# Mutating an antibody Fv against a yeast Myb-like domain

The target was the Myb-like domain of the negative RAS protein regulator protein from Saccharomyces cerevisiae: SARQIRKKWKEPEDIAFITTIMNNSQLLTFVEYFKPMKNFWKKISKILFQQYGYERNSRQCHDRFKVLY

The starting Fv, numbered sequentially along each chain: VH: QVQLVESGGGVVQPGRSLRLSCAASGFTFSDYHVHWVRQAPGKGLEWVAVIWPDGNKKYSVDSVKGRFTISRDNSKNTLFLQMNSLRAEDTAVYYCAKTIPGHGPMTTLDVWGQGTTVTVSS VL: QSVLTQPPSVSAAPGQKVTISCSGSSSDSGFLLVSWYQQLPGTAPKLLIYDNNKRPSGIPDRFSGSKSGTSTTLGITGLQTGDEADYYCGTPSEDVPGIVFGGGTKLTVL

Folding the sequences together gives this model.
Amino acid sequence: SARQIRKKWKEPEDIAFITTIMNNSQLLTFVEYFKPMKNFWKKISKILFQQYGYERNSRQCHDRFKVLY
Amino acid sequence: QVQLVESGGGVVQPGRSLRLSCAASGFTFSDYHVHWVRQAPGKGLEWVAVIWPDGNKKYSVDSVKGRFTISRDNSKNTLFLQMNSLRAEDTAVYYCAKTIPGHGPMTTLDVWGQGTTVTVSS
Amino acid sequence: QSVLTQPPSVSAAPGQKVTISCSGSSSDSGFLLVSWYQQLPGTAPKLLIYDNNKRPSGIPDRFSGSKSGTSTTLGITGLQTGDEADYYCGTPSEDVPGIVFGGGTKLTVL
């Protein structure tokens, strides 16, 4: 939430995030260099929570991808 | 050796309460999500509840909401299930289970206890 | 809520191969990782396959997993009488952080 201290992404969370993207790469179009389909980051955010229990919203996921890519 | 041992099952009348315990050993209990899963006689597996490693989040299946409460005491390496307002359909073997270690999903259950039996009947 | 559908039973002779299917009812189930559990008679379930196709330590390679779309398959080759058990698939729940199990498949080795 807006009141919380920003949580740093630790290695296990980054691995879960990258693994989730790799396992769902069919949701990306590569025609014009990583052009995600609509709601891609919302879907990644949901899977992170459902499968791993990490709470990251779609904006946080998108921002982290830019840092790691 | 990684081990989970359930206790607290028994035979009770409808409307009564039971508290199940699950004693953990051989691993760092506070690092893992832990679940309760039940199995009614002759039936399949039904997920009941999960609790986060630090105990700050918990979720349960709709059929037990308001009646069952999952909790943990990390200083004692123990998971609990408080079961109130018990019904005949809660009759089952109750298993505790921990998630796979490392970077794997919290929904993959690699070690299970042997179960404790709860029978709710008149 | 998603439903995982398994055949209620399968059978084959010792030494043969069987497959057990696990089909998800929603499109989101295609993006979730599937686990398989073996439950021998009178015992607790045991993790057999995780992350769709990975084996934990101690599980022989005659057990395999695969996934295509919303459908997942457990394969067992070289069947032994000790493989008679109930087999369950499981995935993360779509609504809450929980698990959905299939209805189970009873394997009989004839």
């Amino acid at each position: 939430s807006a009141r919380q201290i920003r949580k740093k992404w630790k290695e296990p969370e980054d691995i879960a995030f990258i693994t989730t993207i790799m396992n769902n790469s069919q949701l990306l179009t590569f025609v014009e260099y990583f052009k995600p389909m609509k709601n891609f980051w919302k879907k990644i955010s949901k899977i992170l929570f459902q499968q791993y229990g990490y709470e990251r919203n779609s904006r946080q996921c998108h921002d982290r991808f830019k840092v790691l890519y | 050796q990684v081990q989970l041992v359930e206790s607290g099952g028994g035979v009770v009348q409808p409307g009564r309460s039971l508290r199940l315990s699950c004693a953990a050993s051989g691993f760092t209990f506070s690092d893992y999500h832990v679940h309760w899963v039940r199995q009614a006689p002759g039936k399949g597996l039904e997920w009941v509840a999960v609790i986060w490693p630090d105990g700050n989040k918990k979720y349960s299946v709709d059929s037990v909401k308001g009646r069952f409460t999952i909790s943990r005491d990390n200083s004692k390496n123990t998971l609990f299930l408080q079961m109130n307002s018990l019904r005949a359909e809660d009759t089952a073997v109750y298993y505790c289970a921990k998630t796979i270690p490392g970077h794997g999903p919290m929904t993959t259950l690699d070690v299970w206890g042997q179960g404790t039996t709860v029978t709710v009947s008149s | 809520q998603s439903v995982l559908t398994q055949p209620p039973s399968v059978s084959a002779a010792p030494g043969q191969k069987v497959t057990i299917s696990c089909s998800g009812s929603s499109s989101d189930s295609g993006f979730l990782l599937v686990s398989w559990y073996q439950q021998l008679p009178g015992t607790a379930p045991k993790l057999l396959i995780y992350d769709n196709n990975k084996r934990p330590s101690g599980i022989p390679d005659r057990f395999s997993g695969s996934k295509s779309g919303t459908s997942t398959t457990l394969g067992i080759t070289g069947l032994q009488t000790g493989d008679e058990a109930d087999y369950y698939c499981g995935t993360p729940s779509e609504d809450v952080p929980g698990i959905v199990f299939g209805g189970g498949t009873k394997l009989t080795v004839l």

All structures and effects on binding came from computed models of the complex, not from measurements.

1. The heavy His33→Ile/light Leu33→Ser variant was predicted to bind worse than its parent, the starting design. Heavy His33 had only grazed target Tyr52 and Gly53, and isoleucine made no lasting contact. Light Ser33 kept leucine's packing and backbone hydrogen bond with target Gln51, but heavy Lys57 lost its salt bridge to target Glu55. Neither mutation could be blamed alone, and both were dropped.

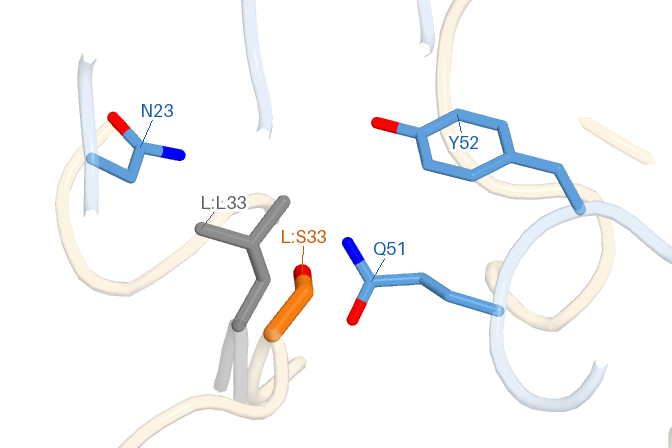
Light Leu33→Ser, with the old side chain gray, the new one orange, and target Asn23, Gln51 and Tyr52 blue. Only one of the repeated predictions is pictured each time, with dashes for its possible hydrogen bonds; the discussion ignores those that don't recur across predictions.

2. For the light Leu33→Phe variant, modelled binding deteriorated. The ring still lay against target Gln51, but the backbone hydrogen bond to that residue passed to light Phe31, and light Asp28 lost its salt bridges to target Lys43 and Lys46. This loop, CDR-L1, apparently accommodated the extra bulk at a cost. The parent stayed.

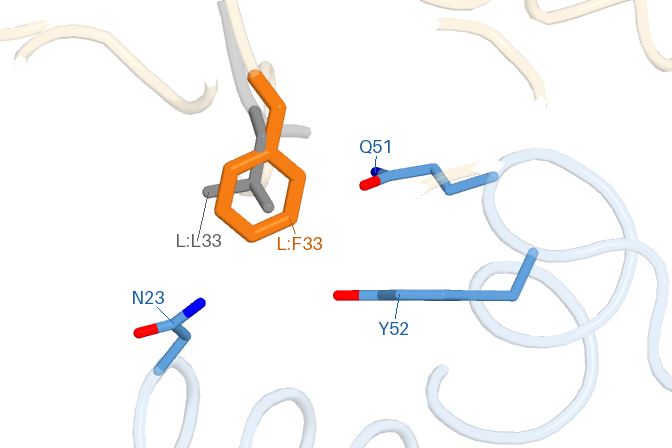
Light Leu33→Phe beside target Asn23, Gln51 and Tyr52.

3. By the model's reckoning, the light Pro92→Gly variant was about as good a binder as the parent. Glycine gave up proline's packing against target Gln50 and Gln51. New contacts, including heavy Thr107 with target Gln51 and heavy Lys57 with target Phe49, may have compensated. The mutation was not kept.

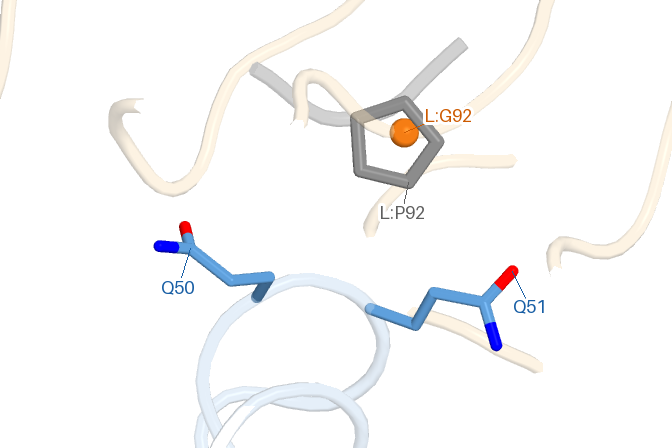
Light Pro92→Gly with target Gln50 and Gln51.

4. With light Phe31→Gly/Leu32→Lys, predicted binding improved, and this variant became the parent. Light Phe31 had rested against target Asn24, Leu27, Lys43 and Ile47, whereas glycine only skimmed that surface. At light 32, leucine's contact with target Gln51 gave way to lysine packing against target Ile47 and hydrogen bonding to Gln50. Lysine suits such mixed surroundings because its long hydrocarbon stem ends in a polar amine. Light Glu94 also gained a salt bridge to target Lys46, while light Asp28 lost its bridge to target Lys43. The credit belonged to the pair of mutations.

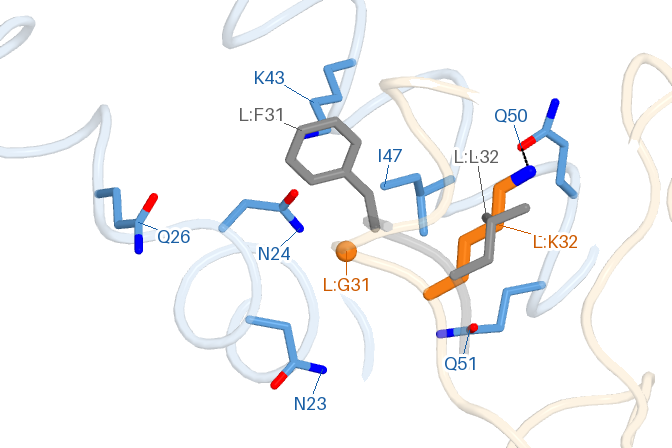
Light Phe31→Gly/Leu32→Lys among target residues including Asn24, Lys43, Ile47, Gln50 and Gln51.

5. The heavy Thr107→Ser/light Lys32→His variant was predicted to bind far worse and was discarded. It could not be placed reliably on the target, so its contacts were unknown. Heavy Thr107 had only brushed target Gln50 and Gln51, while light Lys32 had engaged Ile47 and Gln50. The shorter, stiffer histidine may have been unable to do the same, though the mutations were not separated.

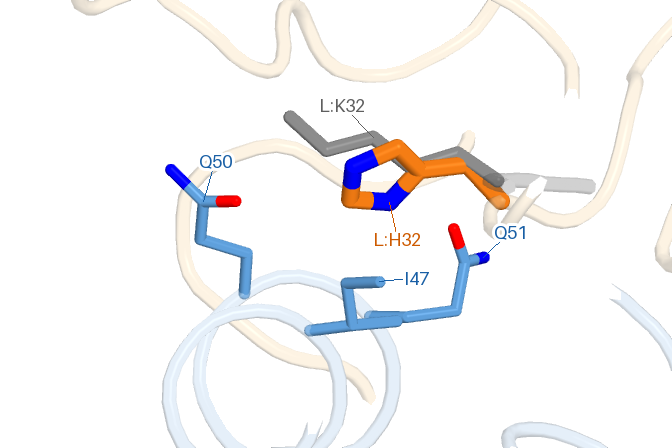
Light Lys32→His near target Ile47, Gln50 and Gln51.

6. For the heavy Met106→Tyr/light Lys32→Leu variant, computed binding deteriorated sharply, and the parent stood. No trustworthy complex emerged. Heavy Met106 had touched target Tyr52 and hydrogen bonded backbone to backbone with Gln51, a close approach that a broad ring might obstruct. Leucine lacked lysine's amine for bonding to target Gln50, yet the starting design had tolerated it beside light Phe31, so the cause remained uncertain.

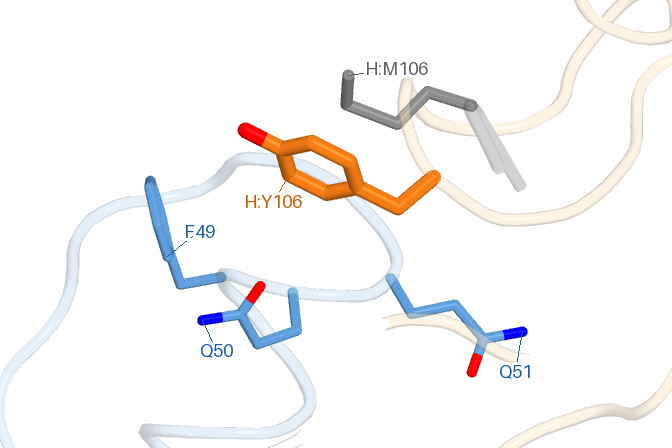
Heavy Met106→Tyr with target Phe49, Gln50 and Gln51, the parent overlaid on the new pose.

7. By the model's reckoning, the heavy Pro105→Phe/light Leu33→Phe variant was a far weaker binder than the parent, and it was set aside. Heavy Pro105 had nestled against target Gln51 and Tyr52, and light Leu33 had also held Gln51. The pair added bulk around this spot and removed proline's restraint on CDR-H3, but no dependable structure showed what followed.

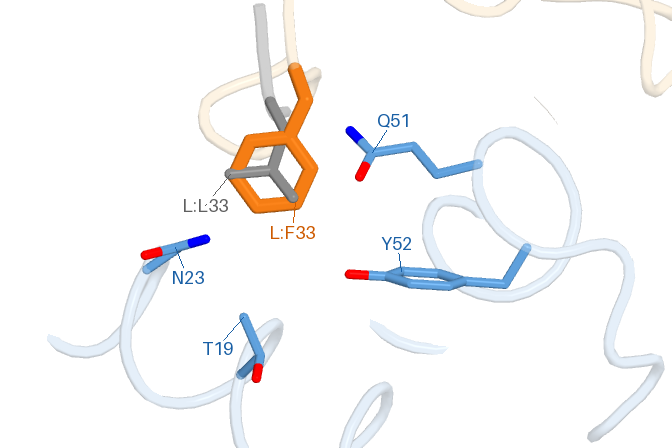
Light Leu33→Phe with target Thr19, Asn23, Gln51 and Tyr52.

8. With heavy Trp52→Phe/light Glu94→Asp, modelled binding weakened. The smaller ring met target Phe49 instead of Gly53, and the shorter acid traded the salt bridge to target Lys46 for a backbone hydrogen bond. The Fv shifted: heavy Pro105 moved from target Gln51 and Tyr52 to Phe49 and Gln50, and heavy His103 left target Pro12. Even conservative mutations could thus rearrange the interface together. Neither was retained.

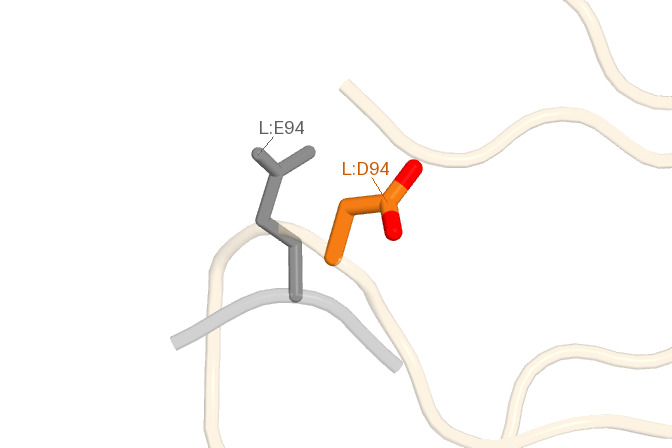
Light Glu94→Asp, the parent overlaid on the new pose, with no target residue near enough to draw.

9. The light Leu33→Phe variant was predicted to bind slightly better and became the parent. Phenylalanine preserved the packing and backbone hydrogen bond with target Gln51 while also reaching Thr19 and Asn23. The same mutation had hurt in trial 2, which suggested that light Gly31 and Lys32 had made the loop more accommodating. Since trial 7 shared this trial's parent, its large loss now pointed to heavy Pro105→Phe, at least alongside light Phe33.

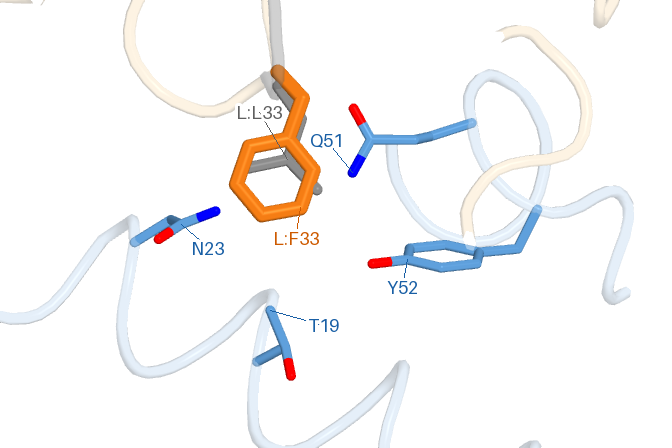
Light Leu33→Phe among target Thr19, Asn23, Gln51 and Tyr52.

10. For the light Phe33→Tyr variant, expected binding slipped slightly. Tyrosine kept the interactions with target Gln51 and added a hydrogen bond to Asn23, but no longer touched Thr19. A hydroxyl must shed water to enter an interface, and the new bond may not have repaid that cost and the lost packing. Phenylalanine stayed.

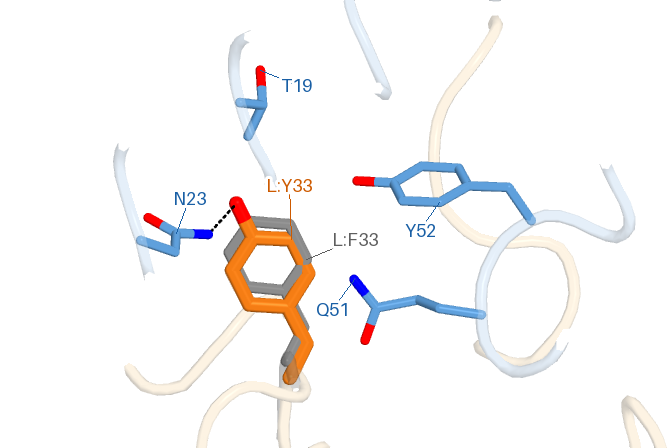
Light Phe33→Tyr beside target Thr19, Asn23, Gln51 and Tyr52.

11. The model rated the heavy Gly104→Trp/light Gly30→Asn variant a far weaker binder than the parent, and it was dropped. No convincing placement was found. Heavy Gly104 had scarcely reached target Tyr52, and light Gly30 had made no consistent contact, so their contacts did not explain the loss. Either glycine may have permitted a tight fit or an unusual backbone turn.

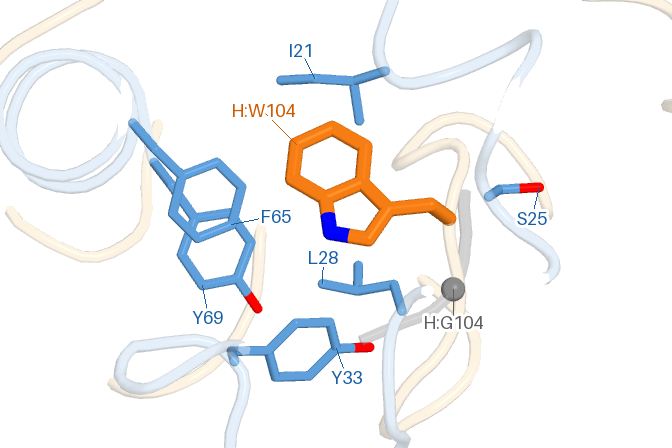
Heavy Gly104→Trp with target Ile21, Ser25, Leu28, Tyr33, Phe65 and Tyr69, the parent overlaid on the new pose.

12. With light Pro92→Met, predicted binding weakened, and the parent remained. Methionine kept the packing against target Gln50 and Gln51 and extended to Ile47, while light Lys32 lost its own contact with Ile47. Heavy Trp52 and Lys57 gained contacts without rescuing the result. Because glycine had been tolerated here in the starting design, competition with the lysine seemed a likelier cause than lost rigidity.

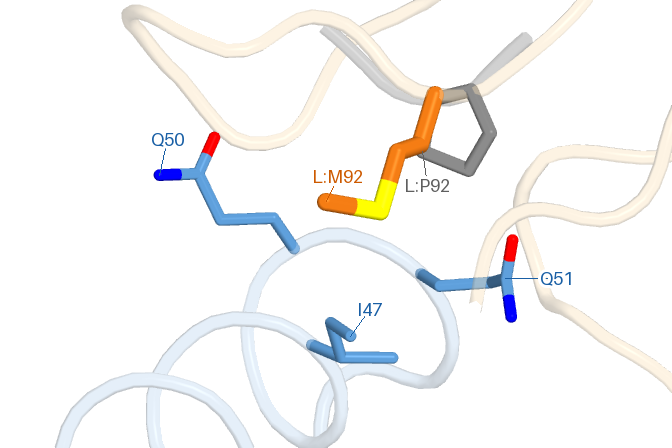
Light Pro92→Met near target Ile47, Gln50 and Gln51.

13. The heavy Met106→Ile variant bound slightly better in the model and became the parent. Like methionine, isoleucine lay against target Tyr52 and hydrogen bonded to the backbone of Gln51, so the contacts did not account for the gain. Its branched, less flexible side chain may have steadied the loop.

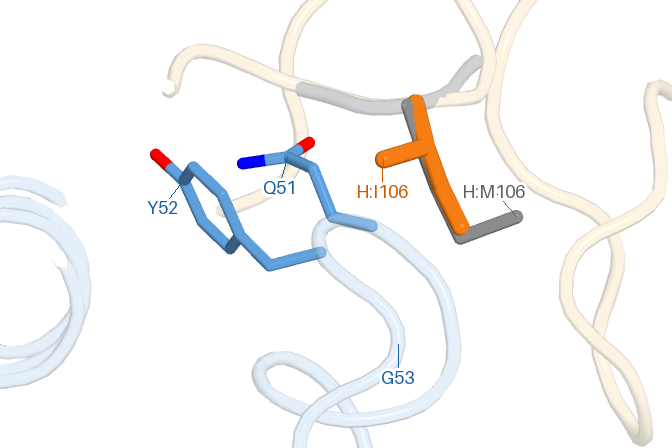
Heavy Met106→Ile with target Gln51, Tyr52 and Gly53.

14. For the light Glu94→Phe/Pro97→Ala variant, computed binding fell steeply, and neither mutation was kept. Light Glu94 had made a backbone hydrogen bond to target Gln50, and light Pro97 had leaned on target Phe49. Replacing an acid with an aromatic ring while removing a proline may have reshaped CDR-L3, but the new complex was too uncertain to confirm this.

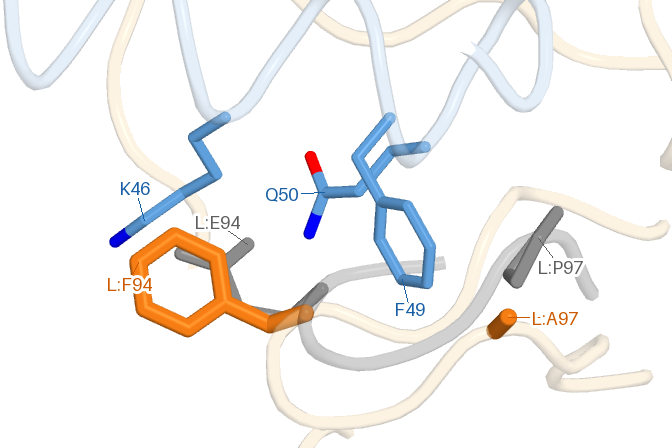
Light Glu94→Phe/Pro97→Ala beside target Lys46, Phe49 and Gln50.

15. By the model's reckoning, the light Lys32→Phe variant was a far weaker binder than the parent, which was retained. No reliable binding geometry emerged, and here a single mutation was responsible. A rigid, nonpolar ring presumably could not reproduce lysine's combination of packing along target Ile47 and hydrogen bonding to Gln50.

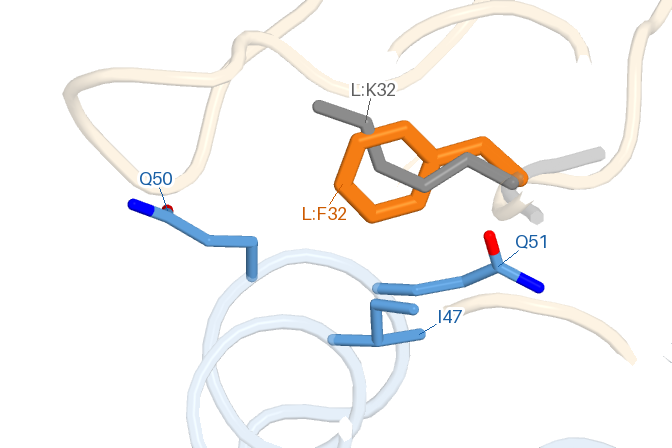
Light Lys32→Phe near target Ile47, Gln50 and Gln51.

The best design came from trial 13 and carried heavy Met106→Ile and light Phe31→Gly/Leu32→Lys/Leu33→Phe. It was predicted to bind far better than the starting design, with moderate confidence in the interface.

Its sequence: VH: QVQLVESGGGVVQPGRSLRLSCAASGFTFSDYHVHWVRQAPGKGLEWVAVIWPDGNKKYSVDSVKGRFTISRDNSKNTLFLQMNSLRAEDTAVYYCAKTIPGHGPITTLDVWGQGTTVTVSS VL: QSVLTQPPSVSAAPGQKVTISCSGSSSDSGGKFVSWYQQLPGTAPKLLIYDNNKRPSGIPDRFSGSKSGTSTTLGITGLQTGDEADYYCGTPSEDVPGIVFGGGTKLTVL

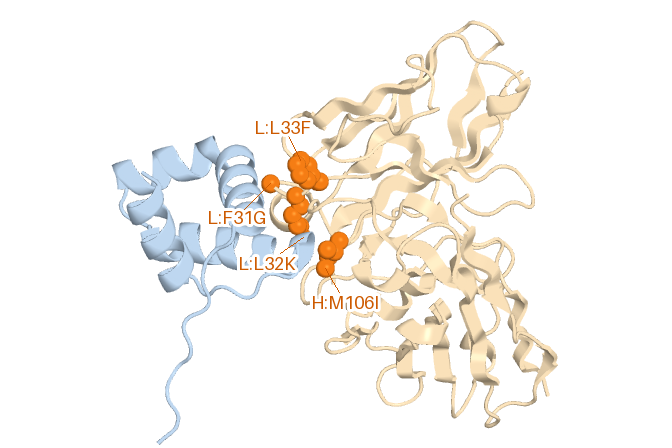
The final complex, with the target pale blue, the binder pale orange, and side chains that differ from the start as orange spheres.

The predictions favored a binder that gathered both chains around target Ile47 to Glu55, especially Gln50 and Gln51. In the light chain, they favored a long, flexible hydrogen bond donor, Lys32, next to Gly31. In that setting, nonpolar Phe33 had a slight edge over leucine and tyrosine. Light Pro92, Glu94 and Pro97 lined target Phe49 to Gln51. In the heavy chain, compact Pro105 and aliphatic Ile106 held target Gln51 and Tyr52, supported by aromatic Trp52 and Tyr59 at target Gly53 and Phe49, His103 at target Pro12, and positively charged Lys57 at target Glu55.

The predictions disfavored phenylalanine at light 32 or heavy 105 and methionine at light 92. Less certainly, because the mutations came in pairs, they also argued against large rings at heavy 104 or 106, shortening heavy Trp52 and light Glu94 together, and replacing light Glu94 and Pro97 together.